Redesigning a nanobody against a BolA/IbaG family protein

The target is a BolA/IbaG family iron-sulfur metabolism protein from Gammaproteobacteria, or possibly one domain of it: MIDDLRQCVENAIAGAIVEVSGEGNRFELRVVSDAFDGLGRVKRQQAVYAAIREHIQSGAVHAVTIRALTPAEAE

The starting binder is a nanobody (VHH), numbered sequentially rather than by an antibody scheme: EVQLVESGGGLVQAGGSLRLFCAASGFTLSSYNVAWLRQAPGKRREWVAMIWTDGTAEYADSVKDRFTISRDNAKNTVSLQMNSLKPEDTAIYFCAAAGPDTVFSLDEADHWGQGTQVTVSS

Co-folded model of the target and the binder:
Amino acid sequence: MIDDLRQCVENAIAGAIVEVSGEGNRFELRVVSDAFDGLGRVKRQQAVYAAIREHIQSGAVHAVTIRALTPAEAE
Amino acid sequence: EVQLVESGGGLVQAGGSLRLFCAASGFTLSSYNVAWLRQAPGKRREWVAMIWTDGTAEYADSVKDRFTISRDNAKNTVSLQMNSLKPEDTAIYFCAAAGPDTVFSLDEADHWGQGTQVTVSS
Repeated sequence: MIDDLRQCVENAIAGAIVEVSGEGNRFELRVVSDAFDGLGRVKRQQAVYAAIREHIQSGAVHAVTIRALTPAEAE
Repeated sequence: EVQLVESGGGLVQAGGSLRLFCAASGFTLSSYNVAWLRQAPGKRREWVAMIWTDGTAEYADSVKDRFTISRDNAKNTVSLQMNSLKPEDTAIYFCAAAGPDTVFSLDEADHWGQGTQVTVSS
């Protein structure tokens, strides 16, 4: 599951550095990308959510925290 | 005191409609993603709908095109319009306000309502 989530986000957000952690069916996603520059928190989270929507809809993911940062914010 | 309170539940015939409300007091709901969840007797809790702070909505596939979630930040409320109700929609409906980085959760939120019963008869 962790590798699947990472891959989905990497495929959807080019050049992103993606860290996925969690246990069971609860996950935290930390995504760092220049693609977030100029976007507010909600729009960033929506982009990441869209990449994992099917995992949420299937019931495989019961909780997800998303932290979406630019490289400058990640320092 | 901080409260999140559901209302609008009741008994309705299949094919009917209900509108649920989720009202916050003691805190500002506009800063939260808000979800509706439901739990039928003997079943696990399931996600129904979520509305982002910007008003964008997401739905479980089982309710898409029948339910509409909306928010009214001026009234500090979120509502769920439920149309074309089926007996399978019978459950206790809960609203939940998740923290700023929690995009989706079935089990954890900063604030929970106590639930409102919806019963759909055939």

The site has two parts. The binder's CDR2 and nearby framework cover a helical face that includes target Val42, Lys43, Gln46, Tyr49, Arg53 and Gln57. CDR3 pairs backbone to backbone with the loop and strand from target His62 to Ile66, while its acidic side chains reach target Arg26, Arg41 and Arg67.

Nothing here is measured: the structures are computed, and each change in binding reflects how a prediction model rates that variant's interface. Each design mutates the current lead, which at first is the starting nanobody.

1. T56E, E58W, P100Q and L106S together underperform in silico. Binder Glu56 gains a salt bridge to target Lys43, and binder Gln100 a hydrogen bond to target Arg41. However, the tryptophan trades a salt bridge with target Arg53 for broader packing, and the serine loses leucine's contact with the side of target His62. These losses may outweigh the gains.

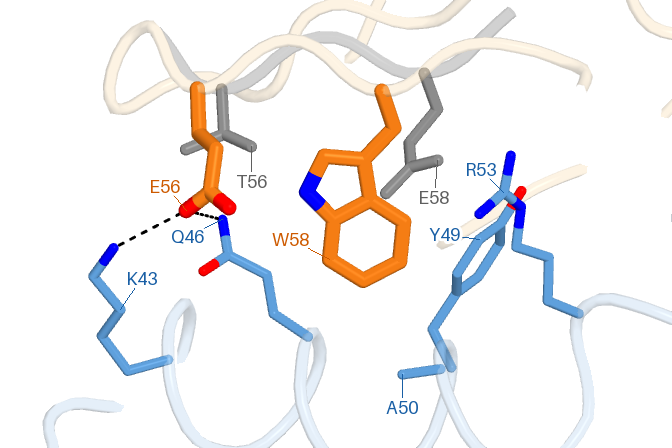
E58W and T56E, with old side chains in gray, new ones in orange, and target residues including Lys43, Tyr49 and Arg53 in blue. These views use one predicted model apiece and draw its polar contacts as dashes; the discussion ignores those that don't recur across predictions.

2. With L106F and E108D, the nanobody is predicted to bind worse. The shorter acid keeps the salt bridge to target Arg26. The phenylalanine still rests on target His62, but the backbone hydrogen bond there disappears, which suggests poorer pairing along CDR3.

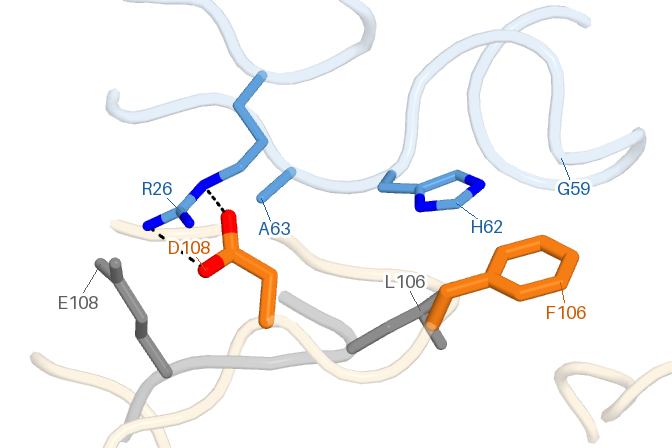
E108D and L106F beside target Arg26, His62 and Ala63.

3. E58Y and F104V are predicted to destabilize the complex. Tyrosine keeps contact with target Tyr49 but has no charge to pair with target Arg53. Binder Phe104 lies against target Ile56 and His62 and shares a backbone bond with target Val64, whereas the smaller valine only grazes the histidine.

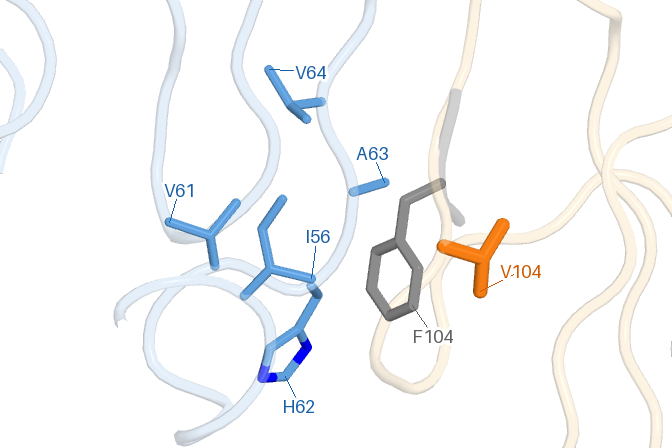
F104V near target Ile56, His62 and Val64.

4. Combining E58L, P100N, F104N and D107E gives a design that underperforms badly in silico. It cannot be placed reliably on the target, so its contacts are unknown. Plausible costs are removing the acid that pairs with target Arg53 and putting a polar group where phenylalanine meets target Ile56.

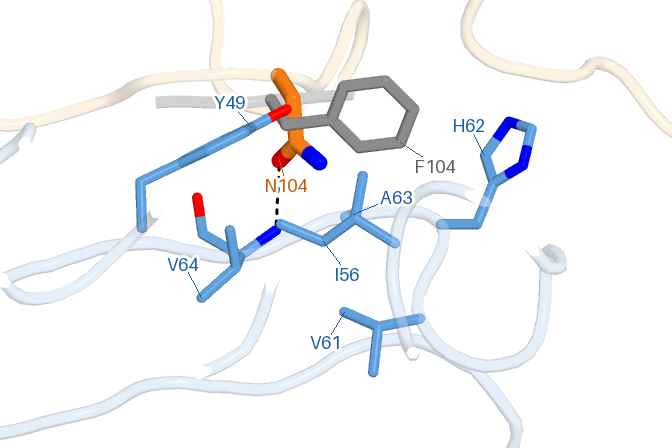
F104N with target Tyr49, Ile56 and His62.

5. The pair D101V and F104A is predicted to bind far worse, again without a dependable pose. Valine cannot reproduce binder Asp101's salt bridges to target Arg41 and Arg67, and alanine offers little of phenylalanine's packing surface. Either loss could matter.

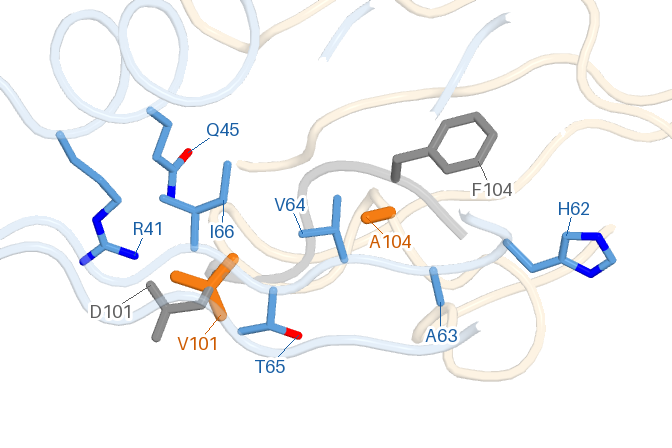
D101V and F104A laid onto the earlier pose, near target Arg41, His62 and Ile66.

6. A design with T56S, T102Y, V103Q and S105T underperforms in silico. The tyrosine settles on target Thr65, and the glutamine adds hydrogen bonds to target Gln45 and Ile66. Yet binder Asp101 loses its backbone bond to target Ile66, and binder Thr105 hardly reaches target Ala63. New side-chain contacts may not compensate for disturbed strand pairing.

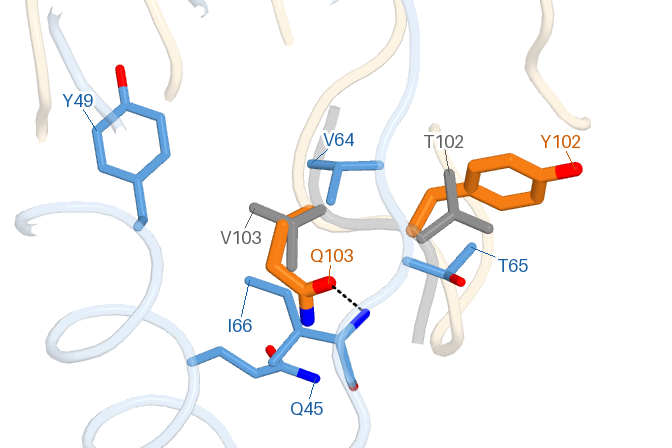
V103Q and T102Y beside target Gln45, Thr65 and Ile66.

7. T102I, S105G, L106I and E108G are predicted to stabilize the complex, and this design becomes the current lead. Binder Ile102 packs against target Thr65, which threonine only brushes. Binder Gly105 takes over the backbone bond to target His62 from position 106, where isoleucine now meets target Gly59. Binder Gly108 holds target Arg26 through its backbone in place of a salt bridge. Glycine's flexibility may permit this rearrangement, though no mutation is tested alone.

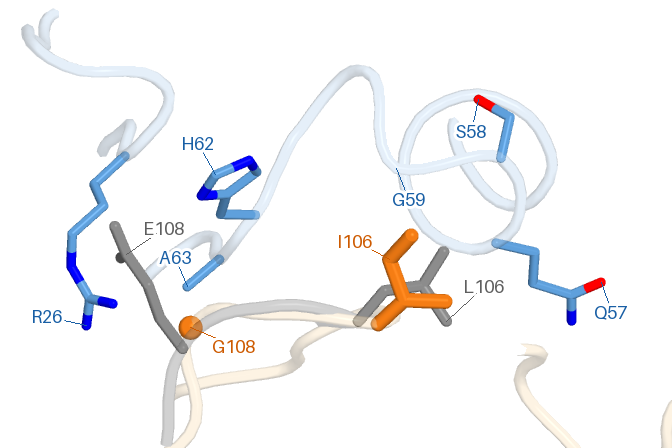
E108G and L106I near target Arg26, Gly59 and His62, with the old binder laid onto the new pose.

8. Adding Y59R, D101G, V103I and F104L yields a nanobody predicted to bind worse than the current lead. Isoleucine keeps valine's contacts, and the arginine's backbone bonds to target Gln57. Glycine preserves strand pairing but gives up aspartate's salt bridge to target Arg41 and hydrogen bond to target Gln45, a likely cost. Leucine also loses the packing against target Ala63.

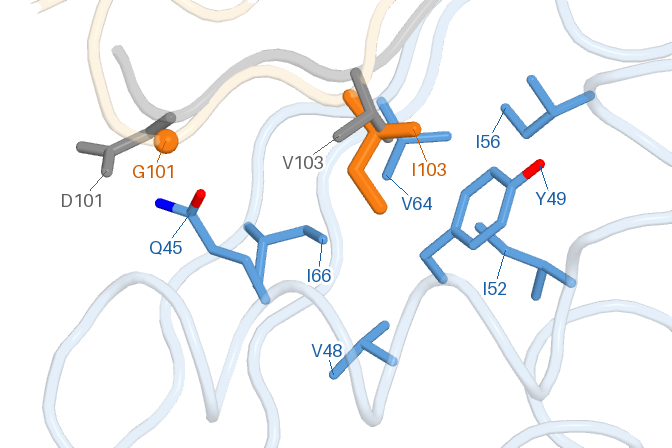
V103I and D101G among target Gln45, Tyr49, Ile56 and Ile66.

9. D54W and G105V are predicted to destabilize the complex severely, and no reliable pose emerges. Tryptophan may be too bulky where aspartate sits against target Val42, and branched valine may resist the backbone shape that glycine adopts beside target His62.

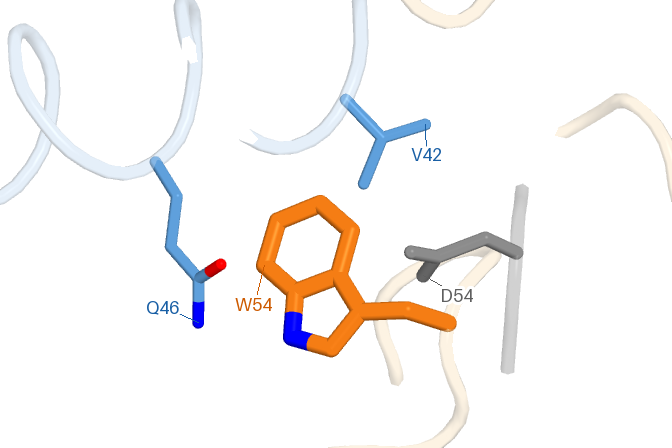
D54W next to target Val42 and Gln46.

10. With S31G and A57G, the design outperforms the current lead in silico and replaces it. Neither position, in CDR1 and CDR2 respectively, touches the target steadily before or after, so any effect is presumably indirect. Binder Asp54 regains bonds to target Lys43 and Gln46, while binder Glu58 loses its salt bridge to target Arg53. This exchange does not clearly explain the gain.

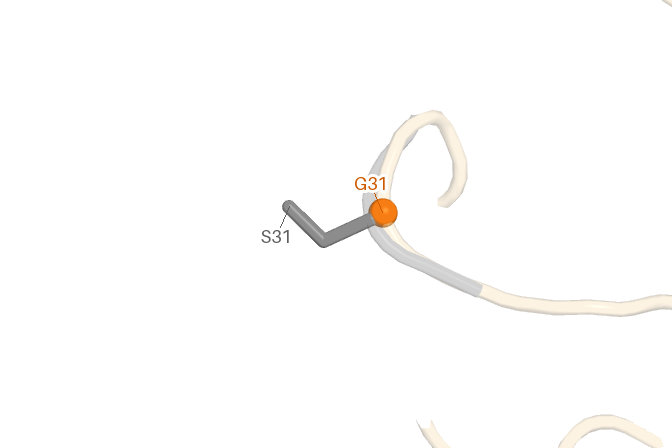
S31G, with no target residue close enough to be drawn.

11. P100Q, I102W, I106M and G108Q underperform by a wide margin in silico. Binder Gln108 leans on target Ala63, but the other three new residues find no steady partner. Backbone bonds to target Arg41, Arg26 and Ile66 vanish, as does packing against target Gly59, suggesting that CDR3 loosens along its length.

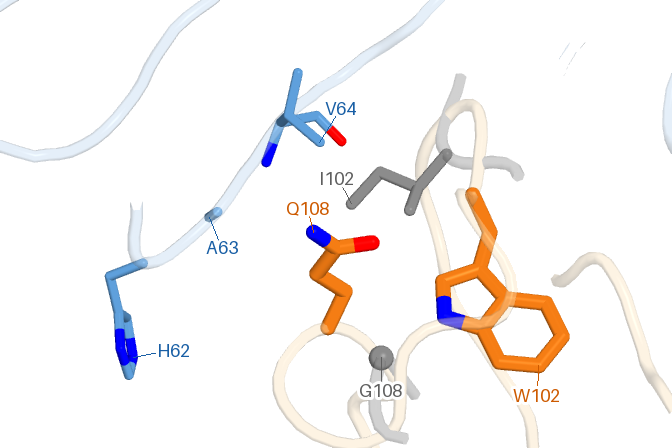
G108Q and I102W near target His62, Ala63 and Val64, with the old binder laid onto the new pose.

12. The design carrying T56D, G105S and G108E is predicted to bind worse. Aspartate gains a salt bridge to target Lys43, but restoring the two original CDR3 residues removes the glycines' backbone bonds to target His62 and Arg26. The glutamate only skims that arginine and does not recover its earlier salt bridge.

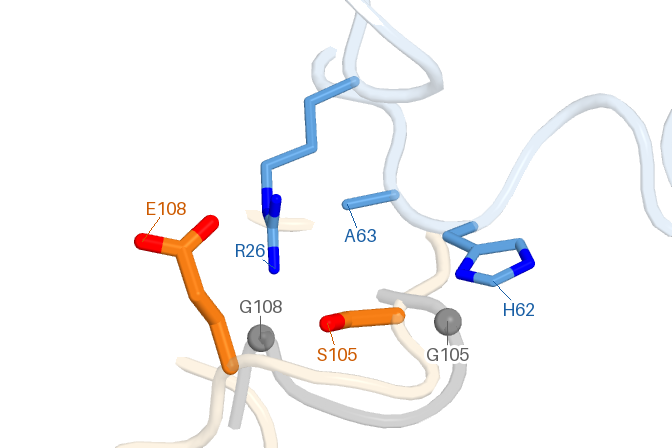
G108E and G105S by target Arg26, His62 and Ala63, with the old binder laid onto the new pose.

13. T56D, I102V, G105P and I106L are predicted to destabilize the complex greatly. Aspartate again pairs with target Lys43, and valine remains peripheral. Proline packs against target Ile56 and His62, while the backbone bond to that histidine shifts to binder Leu106 and binder Gly108 releases target Arg26. Proline's rigidity may be responsible, but the contacts do not explain so large a drop.

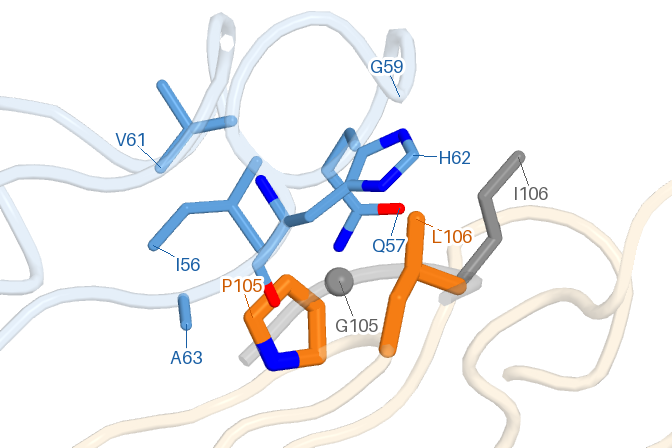
G105P and I106L beside target Ile56, Gly59 and His62.

14. With G57A, G105S and G108F, the nanobody is predicted to bind much worse. Binder position 57 still has no steady contact. Serine and phenylalanine both rest on target Ala63, and the ring also meets target Arg26, but this packing seems a poor substitute for the two backbone bonds lost.

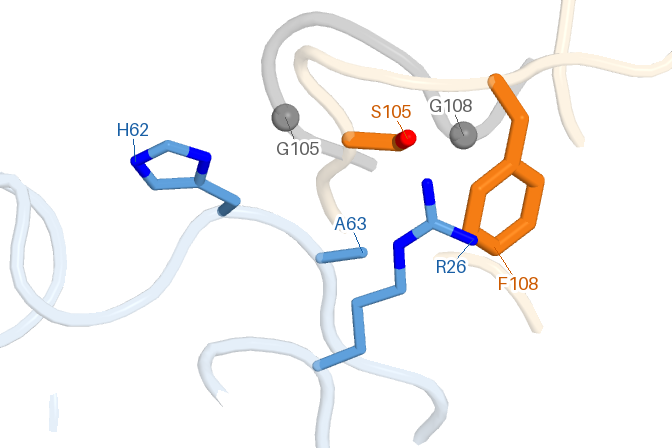
G105S and G108F near target Arg26, His62 and Ala63, with the old binder laid onto the new pose.

15. I102L, G105S, D107R and G108V underperform heavily in silico. Leucine changes little, while the same two backbone bonds give way to packing against target Ala63 and Arg26. Binder Arg107 has only marginal contact with target His62 and brings a positive charge near target Arg26, which may add repulsion.

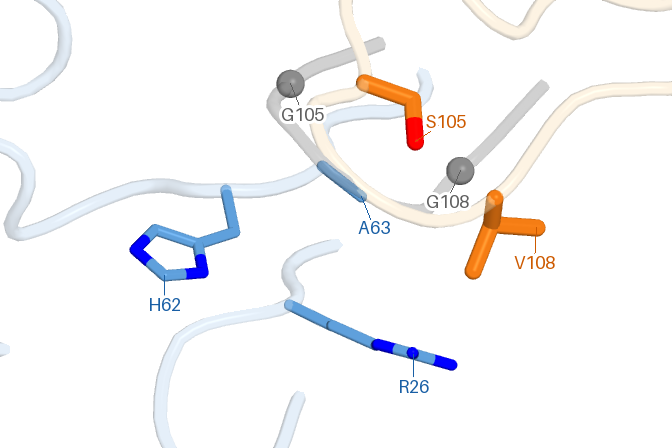
G105S and G108V beside target Arg26, His62 and Ala63, with the old binder laid onto the new pose.

16. F104I, I106L and D107Y give a design predicted to bind better, which becomes the current lead. Leucine and tyrosine maintain packing against target Gly59 and His62 respectively, while isoleucine leaves target Ala63 and makes only light contact. Binder Gly108 switches from target Arg26 to backbone pairing with target His62, and binder Trp47 gains contact with target Ile56. The benefit may come from this resettling.

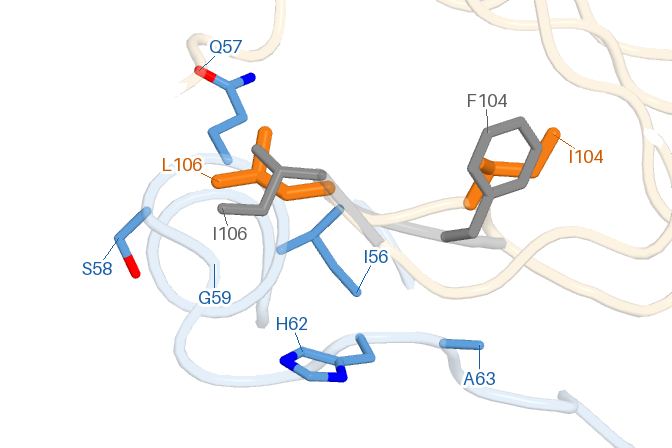
I106L and F104I near target Ile56, Gly59 and His62.

Design 16 is the best overall and is predicted to bind far better than the start, with a confidently modelled interface. It carries S31G, A57G, T102I, F104I, S105G, D107Y and E108G, with binder position 106 back at leucine.

Final sequence: EVQLVESGGGLVQAGGSLRLFCAASGFTLSGYNVAWLRQAPGKRREWVAMIWTDGTGEYADSVKDRFTISRDNAKNTVSLQMNSLKPEDTAIYFCAAAGPDIVIGLYGADHWGQGTQVTVSS

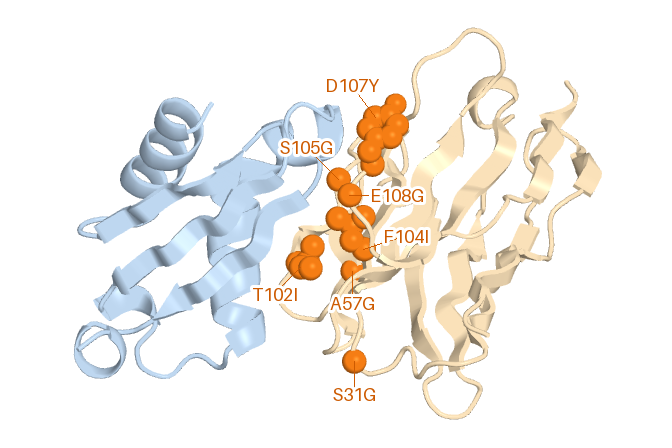
The whole final complex, with the target in pale blue, the binder in pale orange and side chains that differ from the start as orange spheres.

Because every design changes several residues, the preferences at single positions are inferences. Above all, the predictions favor a CDR3 whose backbone pairs with target His62, Val64 and Ile66. At one end, they favor binder Pro100, an acidic Asp101 facing target Arg41 and Gln45, and a compact hydrophobic Val103 against target Tyr49, Ile56 and Ile66. At the other, they favor glycines at binder 105 and 108, flanking an aliphatic residue on target Gly59 and a residue such as tyrosine on target His62. Binder 104 accepts phenylalanine or isoleucine, but leucine appears in a losing design, so hydrophobicity alone is no guarantee.

On the helical face, the predictions favor keeping binder Trp52 across target Val42, Gln45, Gln46 and Tyr49, and binder Trp47 on target Ile56 and Gln57, although neither tryptophan is varied. Binder Asp54, Thr56 and Glu58 complete this patch, and every design that alters one underperforms in silico.

The predictions argue against replacing either CDR3 glycine, removing the acid at binder 101, or placing a small or polar residue at binder 104. They also disfavor extra salt bridges or bulk gained at the expense of CDR3's backbone hydrogen bonds.